The target is a Dabb family protein from Stappia.

Target sequence: MYTHIVLLQLSGLDADFHSKTEALISELKEELPFVRSYAFVRNEARRSSGYDWAILSSFDTAADHERYQASRMHRRIQDFMERYIDGLIVCDAATAPAP

Starting binder sequence: VSRLYGQPRREIRRRIRELDRYFRRRRAGQSAELRRSYRRVRRRLVRELRQGRGVSRETYRRFLRFFL

Folding the sequences together gives this model.
């Protein structure tokens, strides 16, 4: 399994930000059935350092992560998120498969 | 136009090196359009760094999206 995590500092979120995010993720899962999991979550850690949001995603392989990165759904995520991003940190790792 | 984004110049240059390494290696999913888009954004970011007035929020956001 290959895991792609993005910790995000976001600002200026619109009233419809969360509904639009959910709609994009739903479309992503429909168009890209090879994506194992993809979630946008609130970071509940008190020691978040202002990284209050995260993308948590997983793929069967690093190659599937690259397929996602090349997709139009990835570009739509980038286009949507651009105006809110104040900072980010990326973690990419090979991980044990979830049960 | 937004003022200085508040990141140290050292940090921004480090992030540029990270994406430069990523784009230097040709990857199966990288279109020519994607590479051209990165080079365009990178050029604007470097120009703003050289001018010494700081990096605009809009420019840095366009740059950071390439990490998603």
């Amino acid at each position: 399994m290959y895991t792609h995590i993005v910790l995000l500092q976001l600002s200026g979120l619109d009233a419809d930000f969360h509904s639009k995010t959910e709609a994009l993720i739903s479309e992503l899962k429909e168009e890209l059935p090879f994506v194992r999991s993809y979630a946008f979550v609130r970071n509940e850690a008190r020691r978040s350092s202002g990284y209050d949001w995260a993308i948590l995603s997983s793929f069967d392989t690093a190659a599937d992560h690259e397929r996602y990165q090349a997709s139009r759904m990835h570009r739509r995520i980038q286009d949507f998120m651009e105006r809110y991003i104040d900072g980010l940190i990326v973690c990419d790792a090979a991980t044990a498969p979830a049960p | 136009v937004s003022r200085l984004y508040g990141q140290p110049r050292r940090e921004i240059r480090r992030r540029i090196r990270e994406l430069d390494r990523y784009f230097r290696r040709r990857r199966a999913g990288q279109s020519a359009e994607l590479r051209r888009s990165y080079r365009r954004v990178r050029r604007r970011l470097v120009r703003e760094l050289r001018q010494g007035r700081g990096v605009s929020r809009e420019t840095y956001r366009r740059f950071l999206r390439f990490f998603l």

All structures and effects described here are computational predictions, judged at the binding interface rather than measured.

What happens if the binder takes R65Y in its third helix and L68V at its C-terminus?

Prediction: The variant ranks far worse than the parent, here the starting design, and has no reliable placement on the target. In the parent, R65 forms salt bridges with the target's D79 and E82, while L68 nestles against the target's Q78, M81, I85 and L88. Tyrosine removes the charge and valine shortens the hydrophobic reach, so either could be responsible.

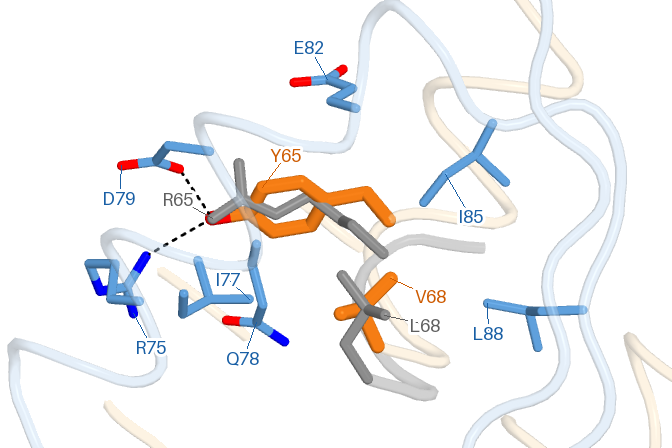
R65Y and L68V near the target's Q78, D79, E82, I85 and L88, with old side chains gray, new ones orange and target residues blue. Throughout, dashed lines are the polar contacts of just the one model drawn; the text follows the consensus of the predictions, so the two can differ.

How does the binder fare with R62N and F67I, both in the third helix?

Prediction: Predicted affinity decreases sharply, and the binding mode becomes uncertain. R62 pairs with the target's E82, and F67 covers the target's strand residues L88 and V90. Neutral asparagine cannot make that salt bridge, and isoleucine may cover less surface than the ring.

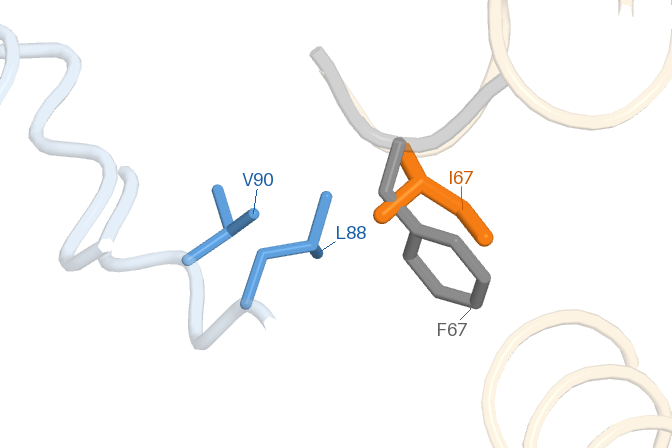
F67I beside the target's L88 and V90.

What about Y5V in the N-terminal loop, together with R61D in the third helix?

Prediction: This is a far poorer predicted binder, with no dependable pose. Y5 has no lasting target contact, but R61 lies along the target's E82 to I85, hydrogen bonds to its S11 and the backbone of R83 and I85, and pairs with its D86. Aspartate is short and brings negative charge to an acidic patch, making R61D the likelier cause.

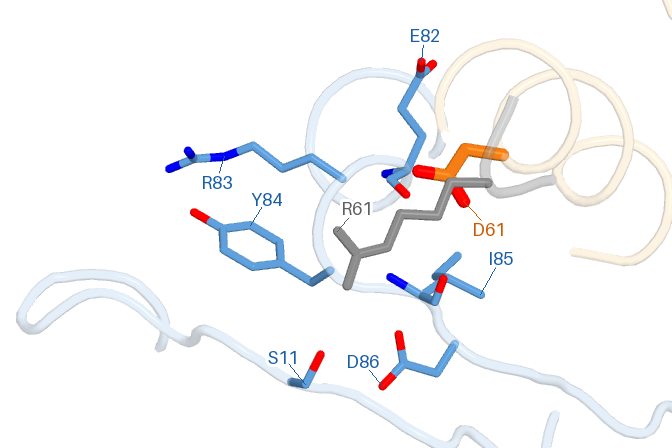
R61D with the target's S11 and E82 to D86.

Suppose the mutations are L19H in the first helix and R25E in the following loop?

Prediction: The variant scores below the parent. Neither position holds the target steadily, before or after. Elsewhere, binder R26 gains a salt bridge with the target's E66, and R65 stops resting against the target's D79. These contacts do not clearly explain the decline.

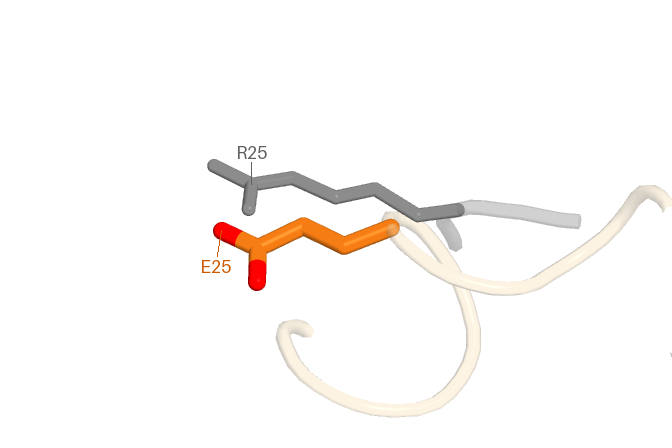
R25E, with the old binder laid onto the new pose and no target residue close enough to draw.

Where do Y5F and L68R leave the design?

Prediction: Predicted affinity is much lower, and no convincing complex emerges. Y5F removes a hydroxyl from a residue with no stable target contact. L68R puts a charge where leucine meets the target's M81, I85 and L88, which probably suits that hydrophobic surface badly.

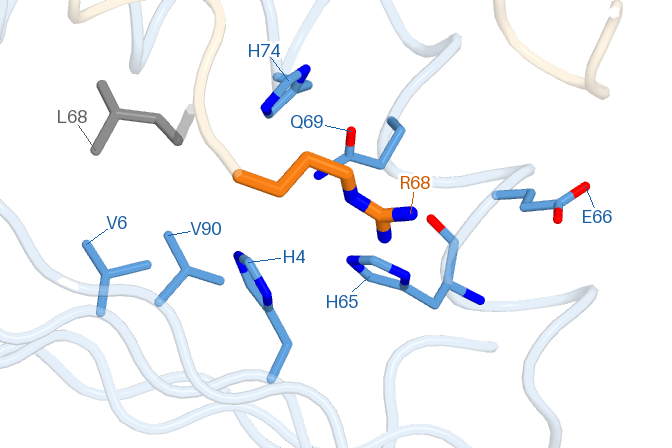
L68R, with the variant laid onto the earlier design's pose, near the target's H4, V6, H74 and V90.

What follows from R15L in the first helix, combined with R61P?

Prediction: The design ranks far worse. R15 donates a hydrogen bond to the backbone of the target's L88, which a leucine side chain cannot do. P61 touches only the target's E82, giving up arginine's polar network, and may also distort the helix. Binder L64 gains contact with the target's G87 and L88, but Y22 loses its hydrogen bond to the target's Q69, and F67 leaves the target's V90.

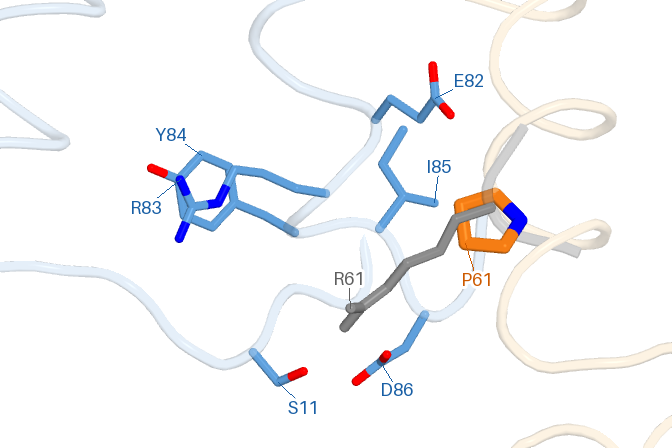
R61P with the target's S11 and E82 to D86.

How do L64G in the third helix and L68M compare with the parent?

Prediction: They score far below it, and the binder's position is unresolved. L64 rests on the target's I85; glycine removes that side chain and tends to weaken helices. Methionine keeps position 68 hydrophobic but changes its shape, and the two effects cannot be separated.

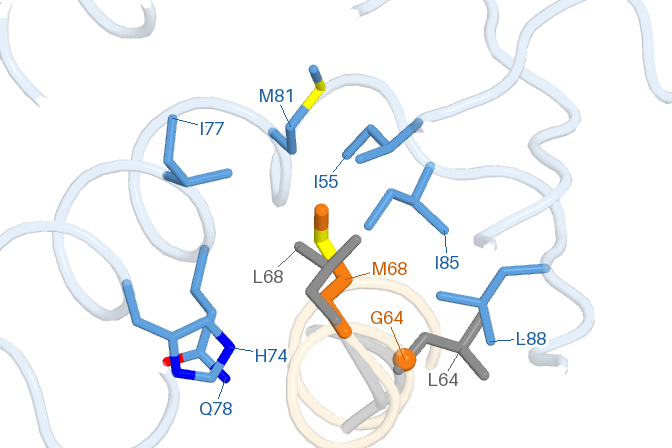
L64G and L68M near the target's M81, I85 and L88.

What if the third helix instead carries L64V and F66Y?

Prediction: Predicted affinity is about the same. V64 contacts the target's L88 where leucine contacts its I85, apparently exchanging one hydrophobic partner for another. Position 66 only grazes the target's Q78 with either ring. The parent is retained.

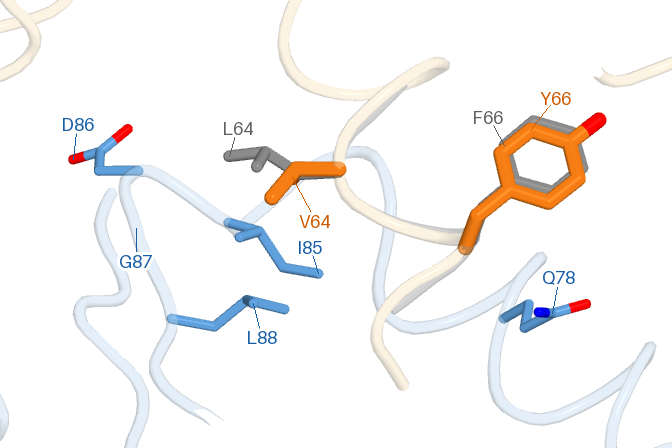
L64V and F66Y near the target's Q78, I85 and L88.

What is the effect of R65F paired with L68M?

Prediction: The result is a far poorer predicted binder, without a trustworthy pose. Phenylalanine cannot reproduce R65's salt bridges to the target's D79 and E82. L68M also appears in the earlier pair with L64G, which raises suspicion that leucine's shape matters, though L68M is never tested alone.

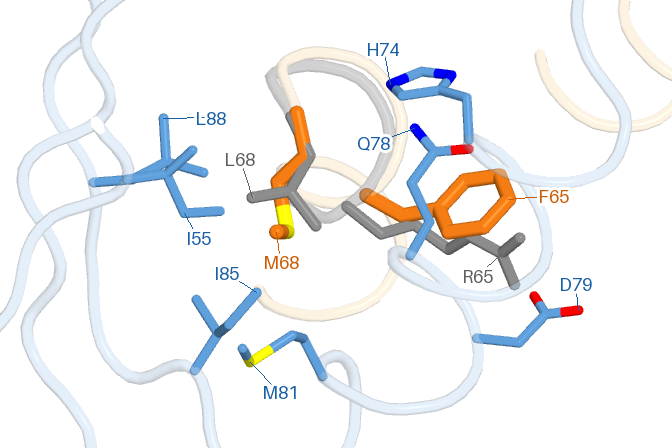
R65F and L68M near the target's Q78, D79, M81 and I85.

How does R65L fare alongside Y5F?

Prediction: The variant ranks about level with the parent, which stays in place. L65 loses the salt bridges but keeps the backbone hydrogen bond to the target's Q78 and lies against its Q78, M81 and E82. Nearby, binder L64 gains the target's G87 and L88, while F67 and L68 lose some hydrophobic contacts. Charge at position 65 thus appears dispensable. F5 stays clear of the target, and its tolerance here points to L68R as the cause of that earlier drop.

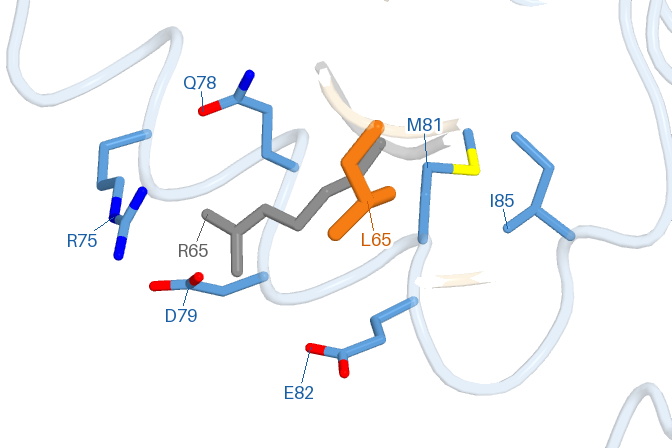
R65L with the target's Q78, D79, M81 and E82.

What comes of S31P, in the loop before the second helix, together with F66S?

Prediction: Predicted affinity increases. S31 has no persistent target contact, whereas P31 sits against the target's A70. Proline offers a small nonpolar surface suited to alanine and may stiffen the loop. S66, like phenylalanine, only brushes the target's Q78. The new contact is a plausible explanation, though neither mutation is isolated. Both are carried forward in the new parent.

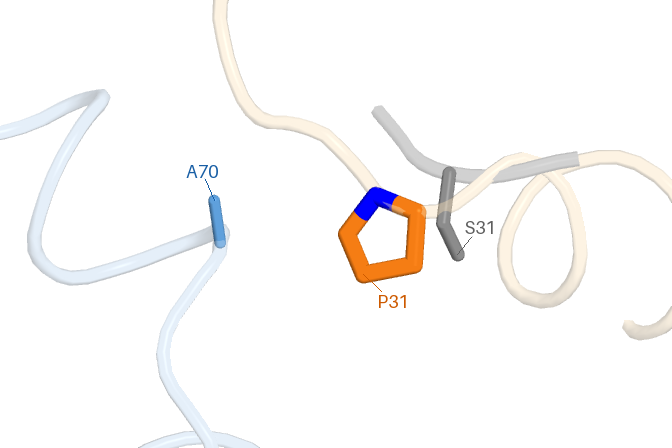
S31P beside the target's A70.

How does this parent respond to Y22E in the first helix and R61W?

Prediction: Its predicted affinity decreases steeply, and the model finds no reliable arrangement. Glutamate is shorter than Y22 and may not reach the target's Q69. Tryptophan offers bulk, but lacks both R61's charge for the target's D86 and its spread of hydrogen bond donors.

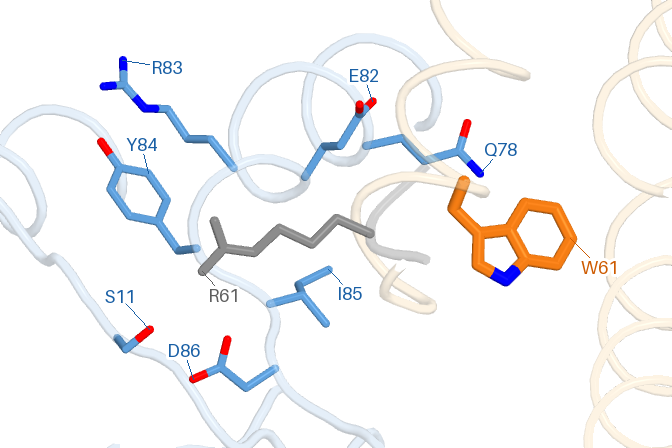
R61W, with the variant laid onto the earlier design's pose, near the target's S11, R83, I85 and D86.

And what of Y22F with R61H at those same positions?

Prediction: The pair scores far below the parent, leaving the pose in doubt. Phenylalanine lacks the hydroxyl for hydrogen bonding to the target's Q69. Histidine is shorter than arginine and mostly neutral, so it is unlikely to link the target's S11, backbone and D86 in the same way.

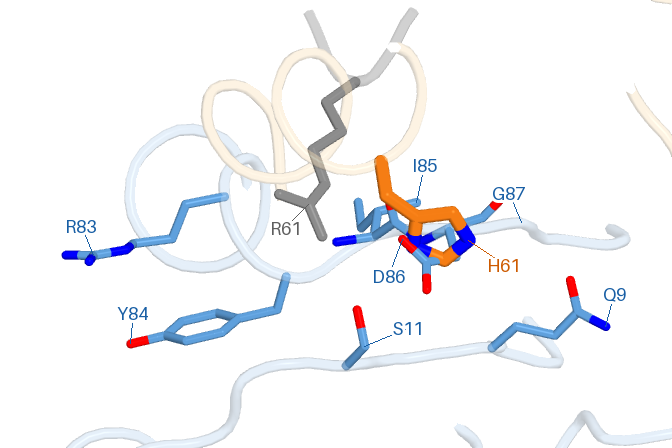
R61H, with the variant laid onto the earlier design's pose, near the target's S11, R83, I85 and D86.

What happens with R15Q and R25E?

Prediction: The variant ranks worse. Q15 does not keep the hydrogen bond to the backbone of the target's L88. In this parent, binder R25 and R27 both pair with the target's E66, and both bridges disappear, perhaps because E25 repels that glutamate. Binder R26 takes over the pairing and L64 reaches the target's L88, apparently without making up the loss.

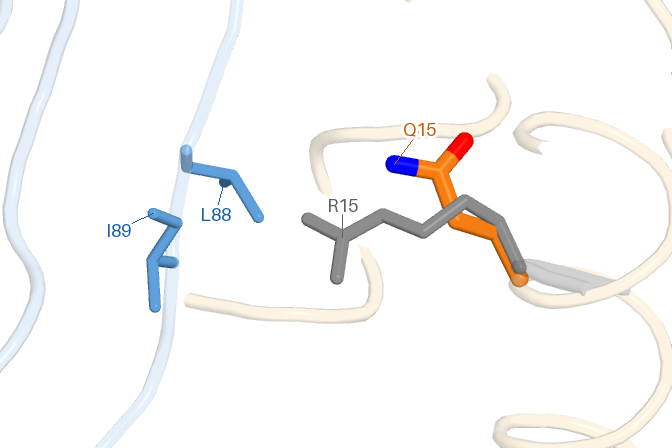
R15Q beside the target's L88 and I89.

What about R15V with the loop mutation R27E?

Prediction: Predicted affinity is far lower, with no credible docking position. Valine's side chain cannot hydrogen bond to the backbone of the target's L88, and R27E turns an attraction to the target's E66 into a likely repulsion. Both may contribute.

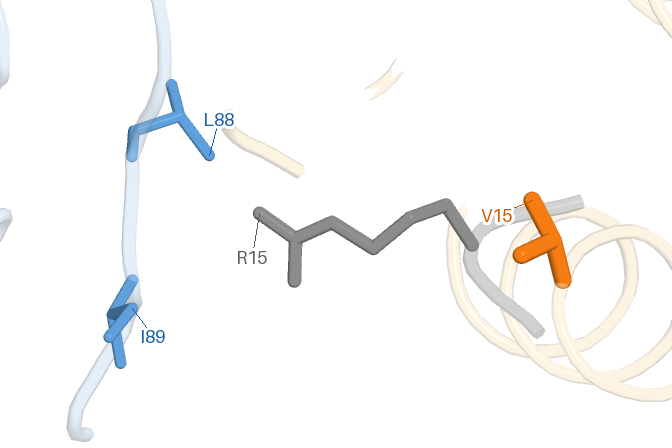
R15V, with the variant laid onto the earlier design's pose, beside the target's L88 and I89.

Where do L34M and S37E, both in the second helix, take the design?

Prediction: This is a better predicted binder. L34 leans on the target's R75, whereas M34 only skims the target's Q69 and A70. S37 has no regular partner, but the longer, negative E37 forms a salt bridge with that same R75. Charge pairing may suit the arginine better than leucine does, although the mutations are only tested together. Both join the parent.

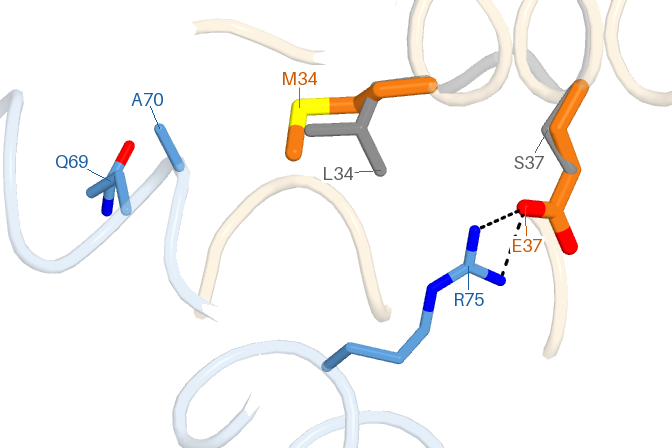
L34M and S37E with the target's Q69, A70 and R75.

What does Y22Q do in combination with the loop mutation G29L?

Prediction: The design ranks far worse than the parent. Q22 loses tyrosine's hydrogen bond and makes only glancing contact with the target's Q69 and D92. G29 just brushes the target's A70, and leucine adds little contact while possibly straining the loop. Binder R26 now hydrogen bonds to the target's Q69 and L64 gains contacts, but R27 loses its salt bridge to the target's E66, and R61 slips off the target's Y84.

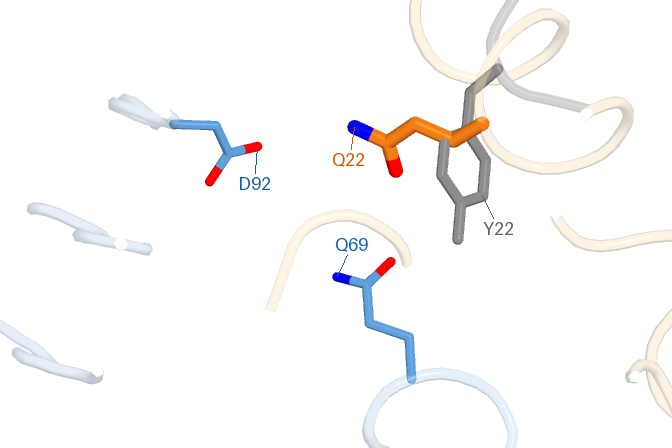
Y22Q near the target's Q69 and D92.

The best design overall carries S31P, L34M, S37E and F66S. It ranks far better than the start, and its interface is predicted with confidence.

Final binder sequence: VSRLYGQPRREIRRRIRELDRYFRRRRAGQPAEMRREYRRVRRRLVRELRQGRGVSRETYRRFLRSFL

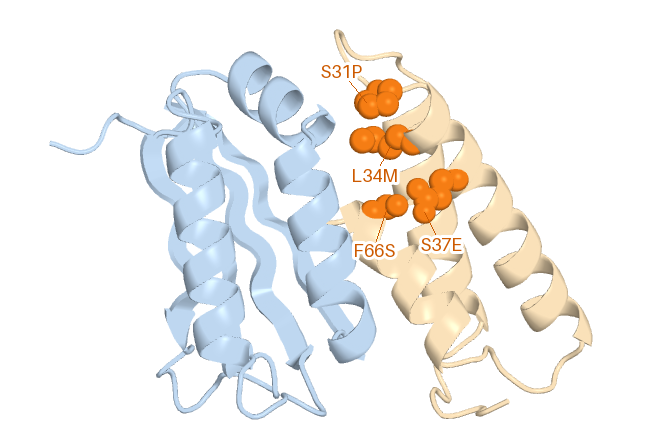
The whole final complex, with the target pale blue, the binder pale orange and side chains that differ from the start as orange spheres.

So what does this target want from a binder? The predictions favor hydrophobic side chains over its M81, I85, L88 and V90, supplied by binder L64, F67 and L68, with valine tolerated at 64. Beside them, they favor arginine at 61 for the target's S11, D86 and nearby backbone, and at 62 for its E82. Position 65 accepts arginine or leucine, and position 66 needs no ring.

Further along the interface, the favored binder has R15 for the backbone of the target's L88, Y22 for its Q69, R25 and R27 for its E66, P31 against its A70, and E37, introduced with M34, for its R75.

The predictions argue against acidic residues facing the target's E66 or D86, glycine at binder position 64, and replacing R15, Y22, R61 or L68. Since every step changes two residues, these preferences remain inferences, best supported where different pairs agree.